The starting design is a 74-residue minibinder, modelled with three helices resting against a largely hydrophobic patch on its target, a DUF192 domain-containing protein from a Candidatus Woesearchaeota archaeon.

Target: MELRCNNRIISDDVKLCNGASKIKGLMFSGKLKDNEGLILSNSSSIHMLFVFQKIDVVWLNKNKIVIDKKEDVKPFSLLIKPKVKADYVIELPPGKAKLFKSGNKVYFR

Starting design: NLFKDFSKEEKKEFVKSFKPYEKNFVPILKKLLKREIEKVKKGERTKEELIEIMEFLIDFHKDFEELKKEVESQ

Predicted starting complex, target first:
């Protein structure tokens, strides 16, 4: 699916994770391609246990508005939390979170 | 349980993917926890966050050992 923000396609091969895929996430996975990413629904805190790559993270509220972001989250980081509880977590290749600002509306389907 | 929503195939695949790292799991956790404790001492991590991390690791270990038993019994 496409991930859009600021009238731009940020990534065109993004997966939405709801169940088992949320726990596994990027564990044991190869490096995300520039056009790839994950969206974790009903999620706020994340872990990087056995995630072997750096990622960028963007947090959204229930209305899909950007409320926080973090660049260059390191492999094996045990707890990464937004400043305010989120409803969606977007995991992206390094360099992508700079394309989002607090208050931006995000679109994916 | 962390793995409750996994299918039978997802459970088998996860246990298989983890196998190469089993010997290093405890050493890796010790290194990571030591690092987190140092962050708390420096004020870079709260005590409440460290508790959350410890609870996650305890649950992960317990649930993963149960998962291994389930997969091995099939």
């Amino acid at each position: 699916m496409e991930l859009r923000c600021n009238n731009r396609i940020i990534s065109d091969d993004v997966k939405l994770c709801n169940g088992a895929s949320k726990i596994k996430g990027l564990m044991f996975s190869g490096k995300l391609k520039d056009n790839e990413g994950l969206i974790l629904s009903n999620s706020s805190s994340i872990h990087m246990l056995f995630v072997f790559q750096k990622i960028d993270v963007v947090w959204l509220n229930k209305n899909k508005i950007v409320i926080d972001k973090k660049e260059d989250v390191k492999p094996f980081s045990l707890l990464i939390k937004p400043k305010v509880k989120a409803d969606y977590v977007i995991e992206l290749p390094p360099g992508k979170a700079k394309l989002f600002k607090s208050g931006n509306k995000v679109y994916f389907r | 349980n962390l793995f409750k929503d996994f299918s039978k195939e997802e459970k088998k695949e996860f246990v298989k993917s983890f196998k190469p790292y089993e010997k290093n799991f405890v050493p890796i956790l010790k290194k990571l926890l030591k690092r987190e404790i140092e962050k708390v001492k420096k004020g870079e991590r709260t005590k409440e966050e460290l508790i959350e991390i410890m609870e996650f690791l305890i649950d992960f270990h317990k649930d993963f050992e149960e998962l291994k038993k389930e997969v091995e019994s099939q």

The binder's Phe6 lies against target Ala20 and Ile23, and helix 1 gathers around target Phe28. Helix 2 covers target Phe50 and Phe76, while helix 3 meets target Met27, His47, Leu78 and Leu79. Below, residues belong to the binder unless marked as the target's.

All structures, and all judgments of whether binding rises, falls or holds, come from computation rather than measurement. Each candidate is built on the template, the best design so far, and compared with it.

Does p.Arg35Leu + p.Arg45Lys improve, impair or maintain binding?

Prediction: It likely impairs it. Arg35 and Arg45 hydrogen-bond to the backbone of target Phe76 and Leu79, respectively. Leucine's side chain cannot donate such a bond, and the shorter lysine only grazes target Leu79. Either loss could matter, and the starting design remains the template.

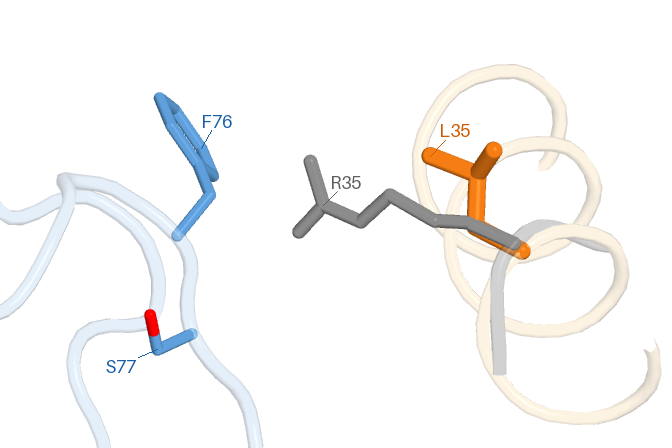
p.Arg35Leu near target Phe76 and Ser77, with the old side chain gray, the new one orange and target residues blue. Dashes in these pictures mark polar contacts in a single prediction; the text goes by what most predictions agree on, which may be fewer bonds.

Does p.Glu52Met + p.Ile53Val + p.Phe56Tyr bind more tightly than the template?

Prediction: No, less tightly. Methionine gives up Glu52's salt bridge to target Lys81 and its packing on target Leu79. Val53 still meets target Leu78 and Leu79, and Tyr56 adds a hydrogen bond to target His47, but Arg35's bond disappears. The lost polar links may outweigh the gains.

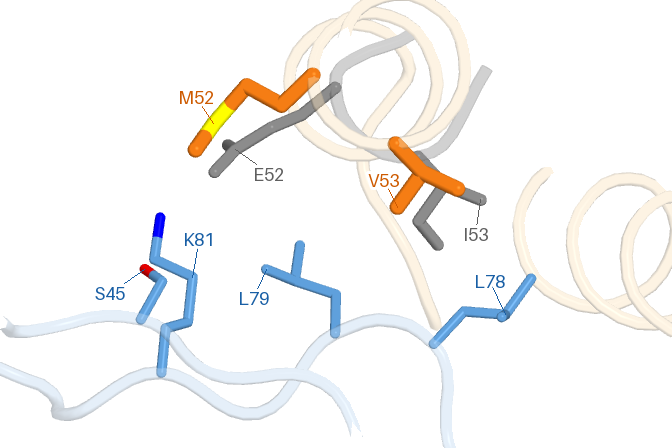
p.Ile53Val and p.Glu52Met with target Ser45, Leu78, Leu79 and Lys81.

How does p.Leu32Trp + p.Glu36Asp stack up against the template?

Prediction: Far behind it. Trp32 lies on target Phe76 and Leu78 as leucine does, and position 36 skims target Leu78 either way. Arg35 loses its hydrogen bond, perhaps displaced by the bulky ring, but the contacts hardly explain so large a drop.

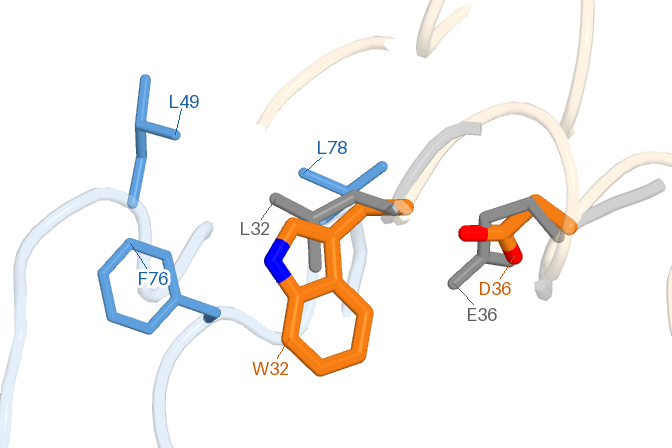
p.Leu32Trp and p.Glu36Asp with target Leu49, Phe76 and Leu78.

Should p.Phe18Leu + p.Ile53Met bind worse than the template?

Prediction: Yes, worse. Leu18 keeps the contacts with target Phe28 and Phe50, and Met53 keeps those with target Leu78 and Leu79. Leu57 and Phe60 even gain packing, on target Leu78 and Leu49. No lost contact accounts for the result, so side-chain shape may be responsible.

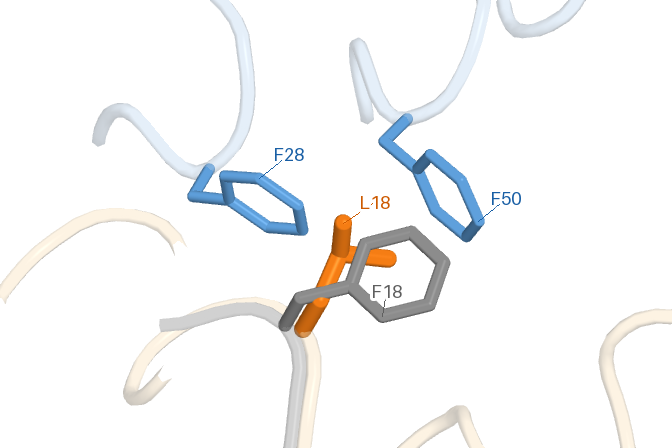
p.Phe18Leu beside target Phe28 and Phe50.

Does p.Phe18Met + p.Asp59Asn bind more tightly or more loosely than the template?

Prediction: More tightly, so this becomes the template. Met18 retains target Phe28 and Phe50, while position 59 has no lasting contact before or after. Phe56 and Phe60 now reach target Leu49, and Leu57 reaches target Leu78, although the previous candidate shares most of those gains. Flexible methionine may fit the aromatic rings well, but removing the charge at 59 could also contribute.

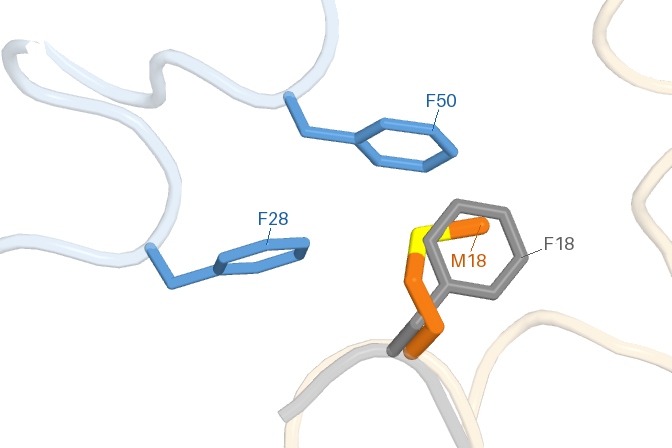
p.Phe18Met beside target Phe28 and Phe50.

Keep or toss p.Tyr21Arg + p.Ile28Val + p.Arg35Gln?

Prediction: Toss; binding worsens greatly. Tyr21 spans target Phe28, Phe50 and Phe52, whereas arginine misses target Phe50. Val28 settles on target Phe76, but Gln35 loses the hydrogen bond to that residue's backbone. Trading a ring for a charge amid aromatic side chains is one plausible cost.

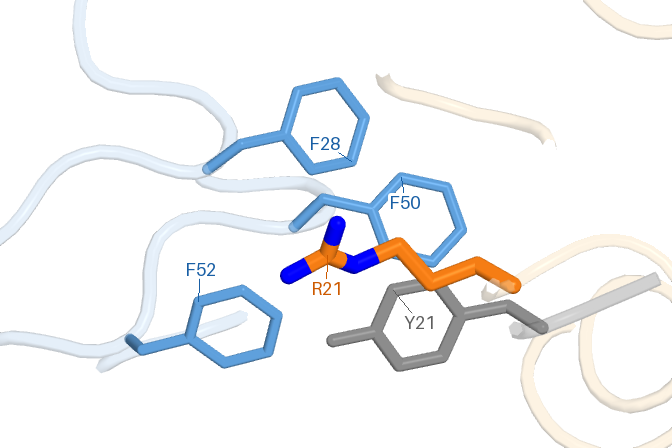
p.Tyr21Arg with target Phe28, Phe50 and Phe52.

Will p.Glu36Val + p.Ile53Met improve, impair or maintain binding?

Prediction: It likely impairs it severely, and no reliable bound arrangement emerges. In the template, Glu36 brushes target Leu78 and Ile53 rests on target Leu78 and Leu79. Met53 has now appeared in two weaker candidates, though valine, a poor helix former, might also unsettle helix 2.

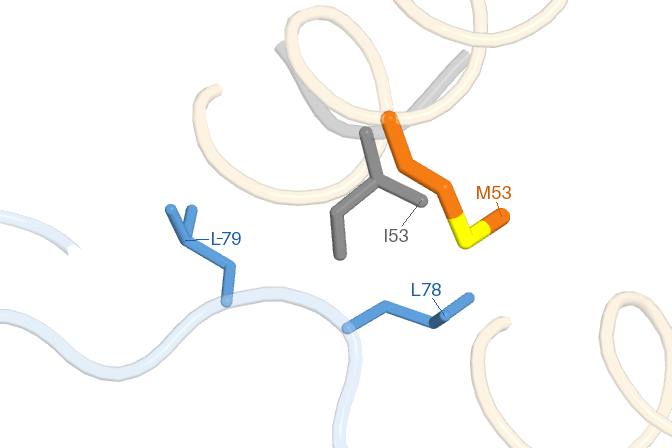
p.Ile53Met, laid onto the template's pose, with target Leu78 and Leu79.

Is p.Phe25Asn + p.Arg35Thr + p.Glu52Lys a tighter binder than the template?

Prediction: No, it is far weaker, with no dependable placement on the target. The mutations remove the ring lying on target Phe50, the arginine bonded to target Phe76 and the acid paired with target Lys81. Their separate costs cannot be told apart.

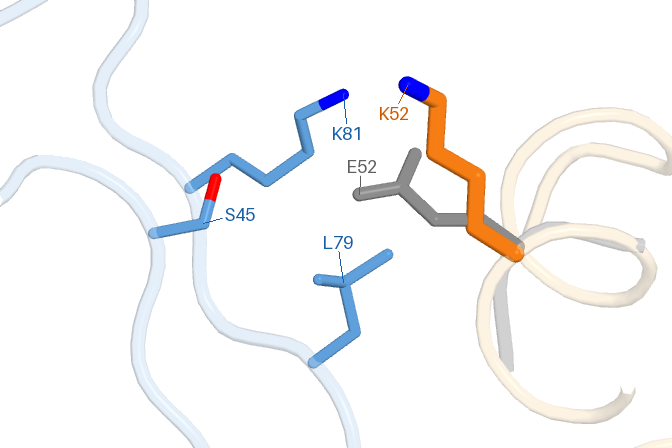
p.Glu52Lys, laid onto the template's pose, with target Ser45, Leu79 and Lys81.

Where does p.Glu10Asp + p.Met18Asp stand against the template?

Prediction: Far behind, and its position on the target is uncertain. Glu10 only skims target Ala20, whereas Met18 sits against target Phe28 and Phe50. Burying a charge between those rings would be costly, making Asp18 the likelier cause.

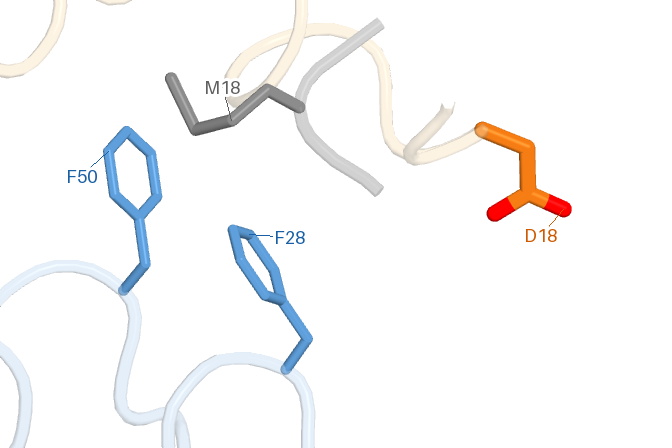
p.Met18Asp, laid onto the template's pose, with target Phe28 and Phe50.

Would you expect p.Phe6Leu + p.Phe56Trp + p.Leu57Tyr to bind worse than the template?

Prediction: Yes, worse. Leu6 keeps target Ala20 but lets go of target Ile23, which Phe3 picks up. Trp56 keeps target His47 but loses target Leu49. Tyr57 gains that leucine and a hydrogen bond to the backbone of target Leu78, while Arg35's bond vanishes. The new contacts apparently do not repay the old ones.

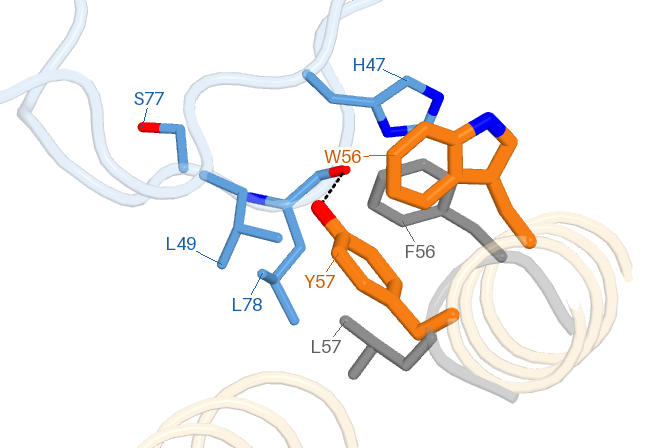
p.Leu57Tyr and p.Phe56Trp with target His47, Leu49, Ser77 and Leu78.

Does p.Phe6Leu + p.Leu57Met hold the target more tightly or more loosely than the template?

Prediction: More loosely. Leu6 again loses target Ile23 and now only brushes target Ala20 and Ser21, while Met57 has little contact left with target Leu78. Leu2 and Phe3 move onto target Ile23, and Leu29 onto target Leu49, but they seem imperfect substitutes.

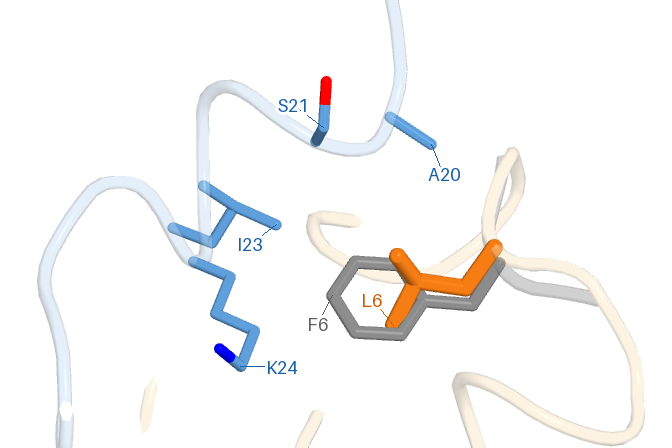
p.Phe6Leu with target Ala20, Ser21, Ile23 and Lys24.

For binding, is p.Phe25Tyr + p.Glu52Arg + p.Phe56Ile one to keep or toss?

Prediction: Either; binding is about the same, and the template stays. Tyr25 eases off target Phe50, Ile56 eases off target His47 and Leu49, and Arg35 loses its bond. Arg52 brings a like charge near target Lys81, yet keeps target Leu79 and hydrogen-bonds to target Ser45. Glu49 takes over the salt bridge and Leu57 reaches target Leu49, which may balance the losses.

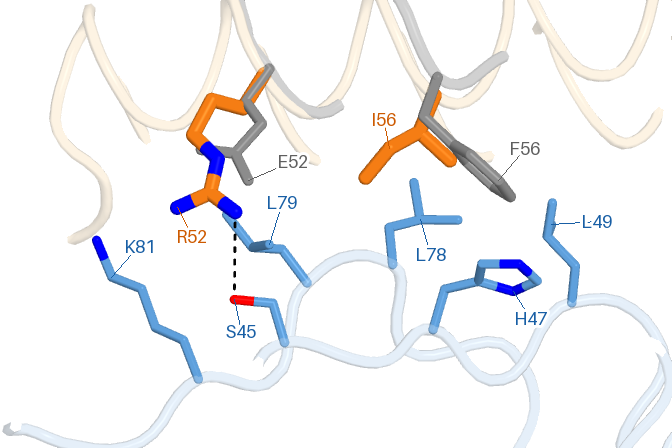
p.Glu52Arg and p.Phe56Ile with target Ser45, His47, Leu49, Leu78, Leu79 and Lys81.

Is binding improved, impaired or maintained by p.Met18Asn + p.Phe25Lys + p.Arg45Trp?

Prediction: Likely much impaired, with no trustworthy bound structure. Polar residues replace Met18 and Phe25, which both cover target Phe50, and the arginine bonded to target Leu79 is gone. As with Asp18 and Asn25, the aromatic patch probably suits polar partners poorly.

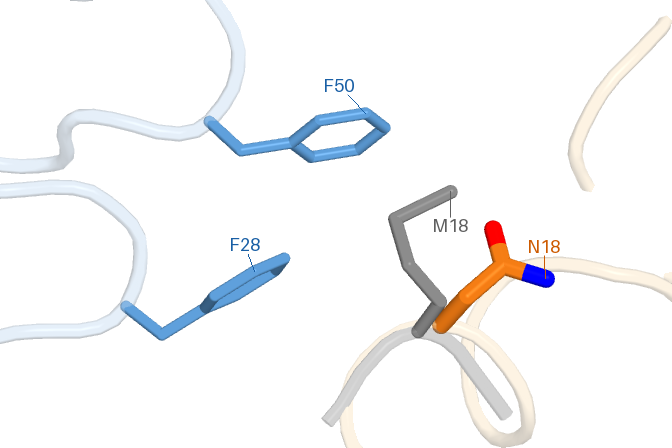
p.Met18Asn, laid onto the template's pose, with target Phe28 and Phe50.

Does p.Asp5Ala + p.Ser17Asp + p.Glu38Arg bind more tightly than the template?

Prediction: Yes, more tightly, and it becomes the template. Asp17 keeps serine's contact with target Phe28 and adds a salt bridge to target Lys24. Position 5 still only grazes the target near Ala20, position 38 stays clear, and Glu36 now packs against target Leu78. The new charge pair is the most direct explanation, though it is not tested alone.

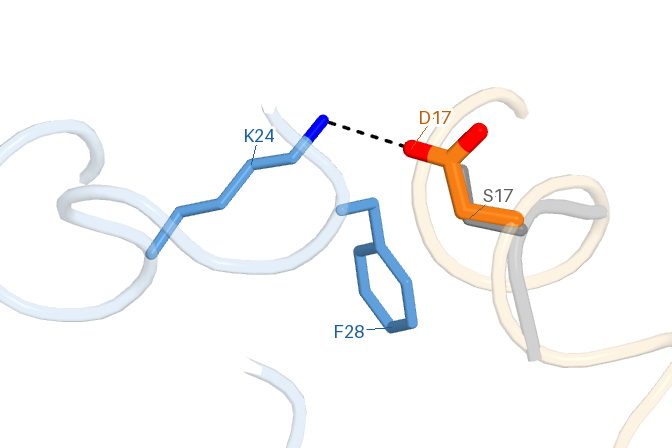
p.Ser17Asp with target Lys24 and Phe28.

How does p.Phe6Leu + p.Ile53Asp compare with the template?

Prediction: It falls far behind. Leu6 once more releases target Ile23 to Leu2 and Phe3. Asp53 touches target Leu78 and hydrogen-bonds to the backbone of target Leu79, but Glu49, Glu52 and position 53 itself stop packing on that leucine, although Phe56 moves in. The other Leu6 candidates fall less, suggesting that a charge among these leucines adds to the damage.

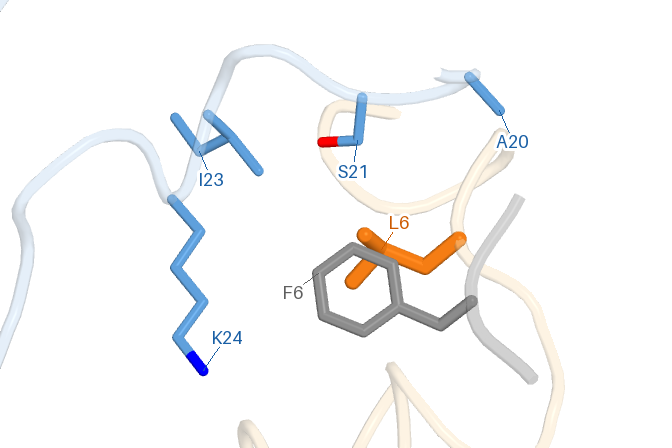
p.Phe6Leu with target Ala20, Ser21, Ile23 and Lys24.

Should p.Glu13Lys + p.Glu52Leu + p.Leu57Ala bind worse than the template?

Prediction: Yes, worse. The template's Glu13 forms a salt bridge with target Lys24, and lysine puts a like charge there instead. Leu52 loses target Leu79 and Lys81, while Ala57 and Glu36 both part from target Leu78. Each mutation removes an interaction, so all may share the cost.

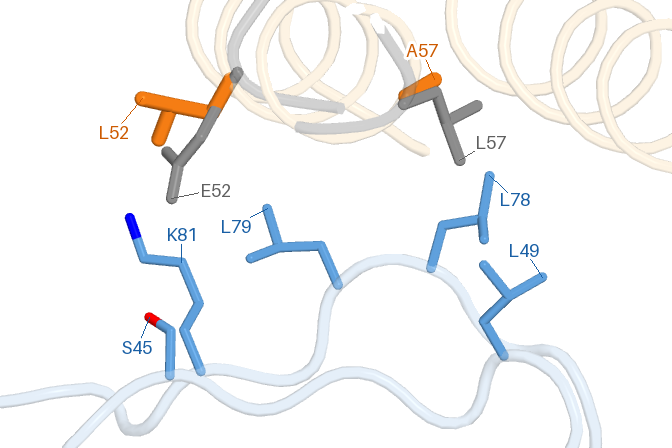
p.Glu52Leu and p.Leu57Ala with target Ser45, Leu49, Leu78, Leu79 and Lys81.

Does p.Pro27Asp + p.Lys39Asn + p.Val40Tyr bind more tightly or more loosely than the template?

Prediction: More tightly, making it the new template. None of these helix 2 positions contacts the target steadily, before or after, but Ile28 now packs against target Phe50. Replacing proline may let the helix form more regularly and seat its neighbor, though the contacts cannot establish the cause.

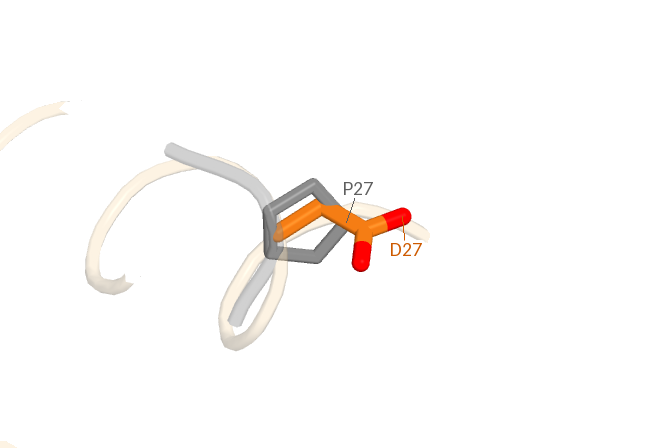
p.Pro27Asp, with no target residue close enough to be drawn.

This last template is the best design overall, with a confidently modelled interface and far better predicted binding than the start. It carries p.Asp5Ala + p.Ser17Asp + p.Phe18Met + p.Pro27Asp + p.Glu38Arg + p.Lys39Asn + p.Val40Tyr + p.Asp59Asn.

Final design: NLFKAFSKEEKKEFVKDMKPYEKNFVDILKKLLKREIRNYKKGERTKEELIEIMEFLINFHKDFEELKKEVESQ

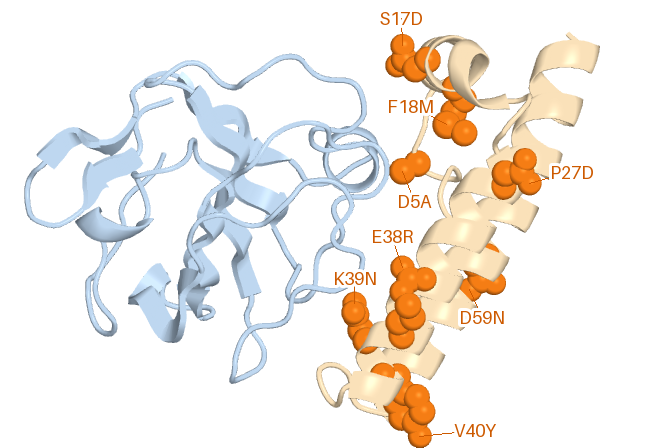
The final complex, with the target pale blue, the binder pale orange and side chains that differ from the start as orange spheres.

What does this target want? Since every candidate combines mutations, the lessons for single positions are inferences. The predictions favor a hydrophobic center, with Phe14, Met18, Tyr21, Phe25 and Ile28 around target Phe28 and Phe50. They also favor keeping Phe6 on target Ile23, Leu32 on target Phe76 and Leu78, Ile53 and Leu57 at the target's Leu78–Leu79 loop, and Phe56 and Phe60 on target Leu49.

At the rim, they favor acids facing the target's lysines: Glu13 and Asp17 for target Lys24, and Glu52, or possibly Glu49, for target Lys81. Arg35 and Arg45 supply hydrogen bonds to the target's backbone and appear worth keeping. Changes away from the contact surface, such as the set that removes Pro27, can help too.

The predictions disfavor charged or small polar residues at 18, 21, 25 and 53, leucine at 6, and the other replacements tried at 32, 36, 53 and 57. Even swaps between hydrophobic side chains call for care, because touching the same target residues does not guarantee the same predicted binding.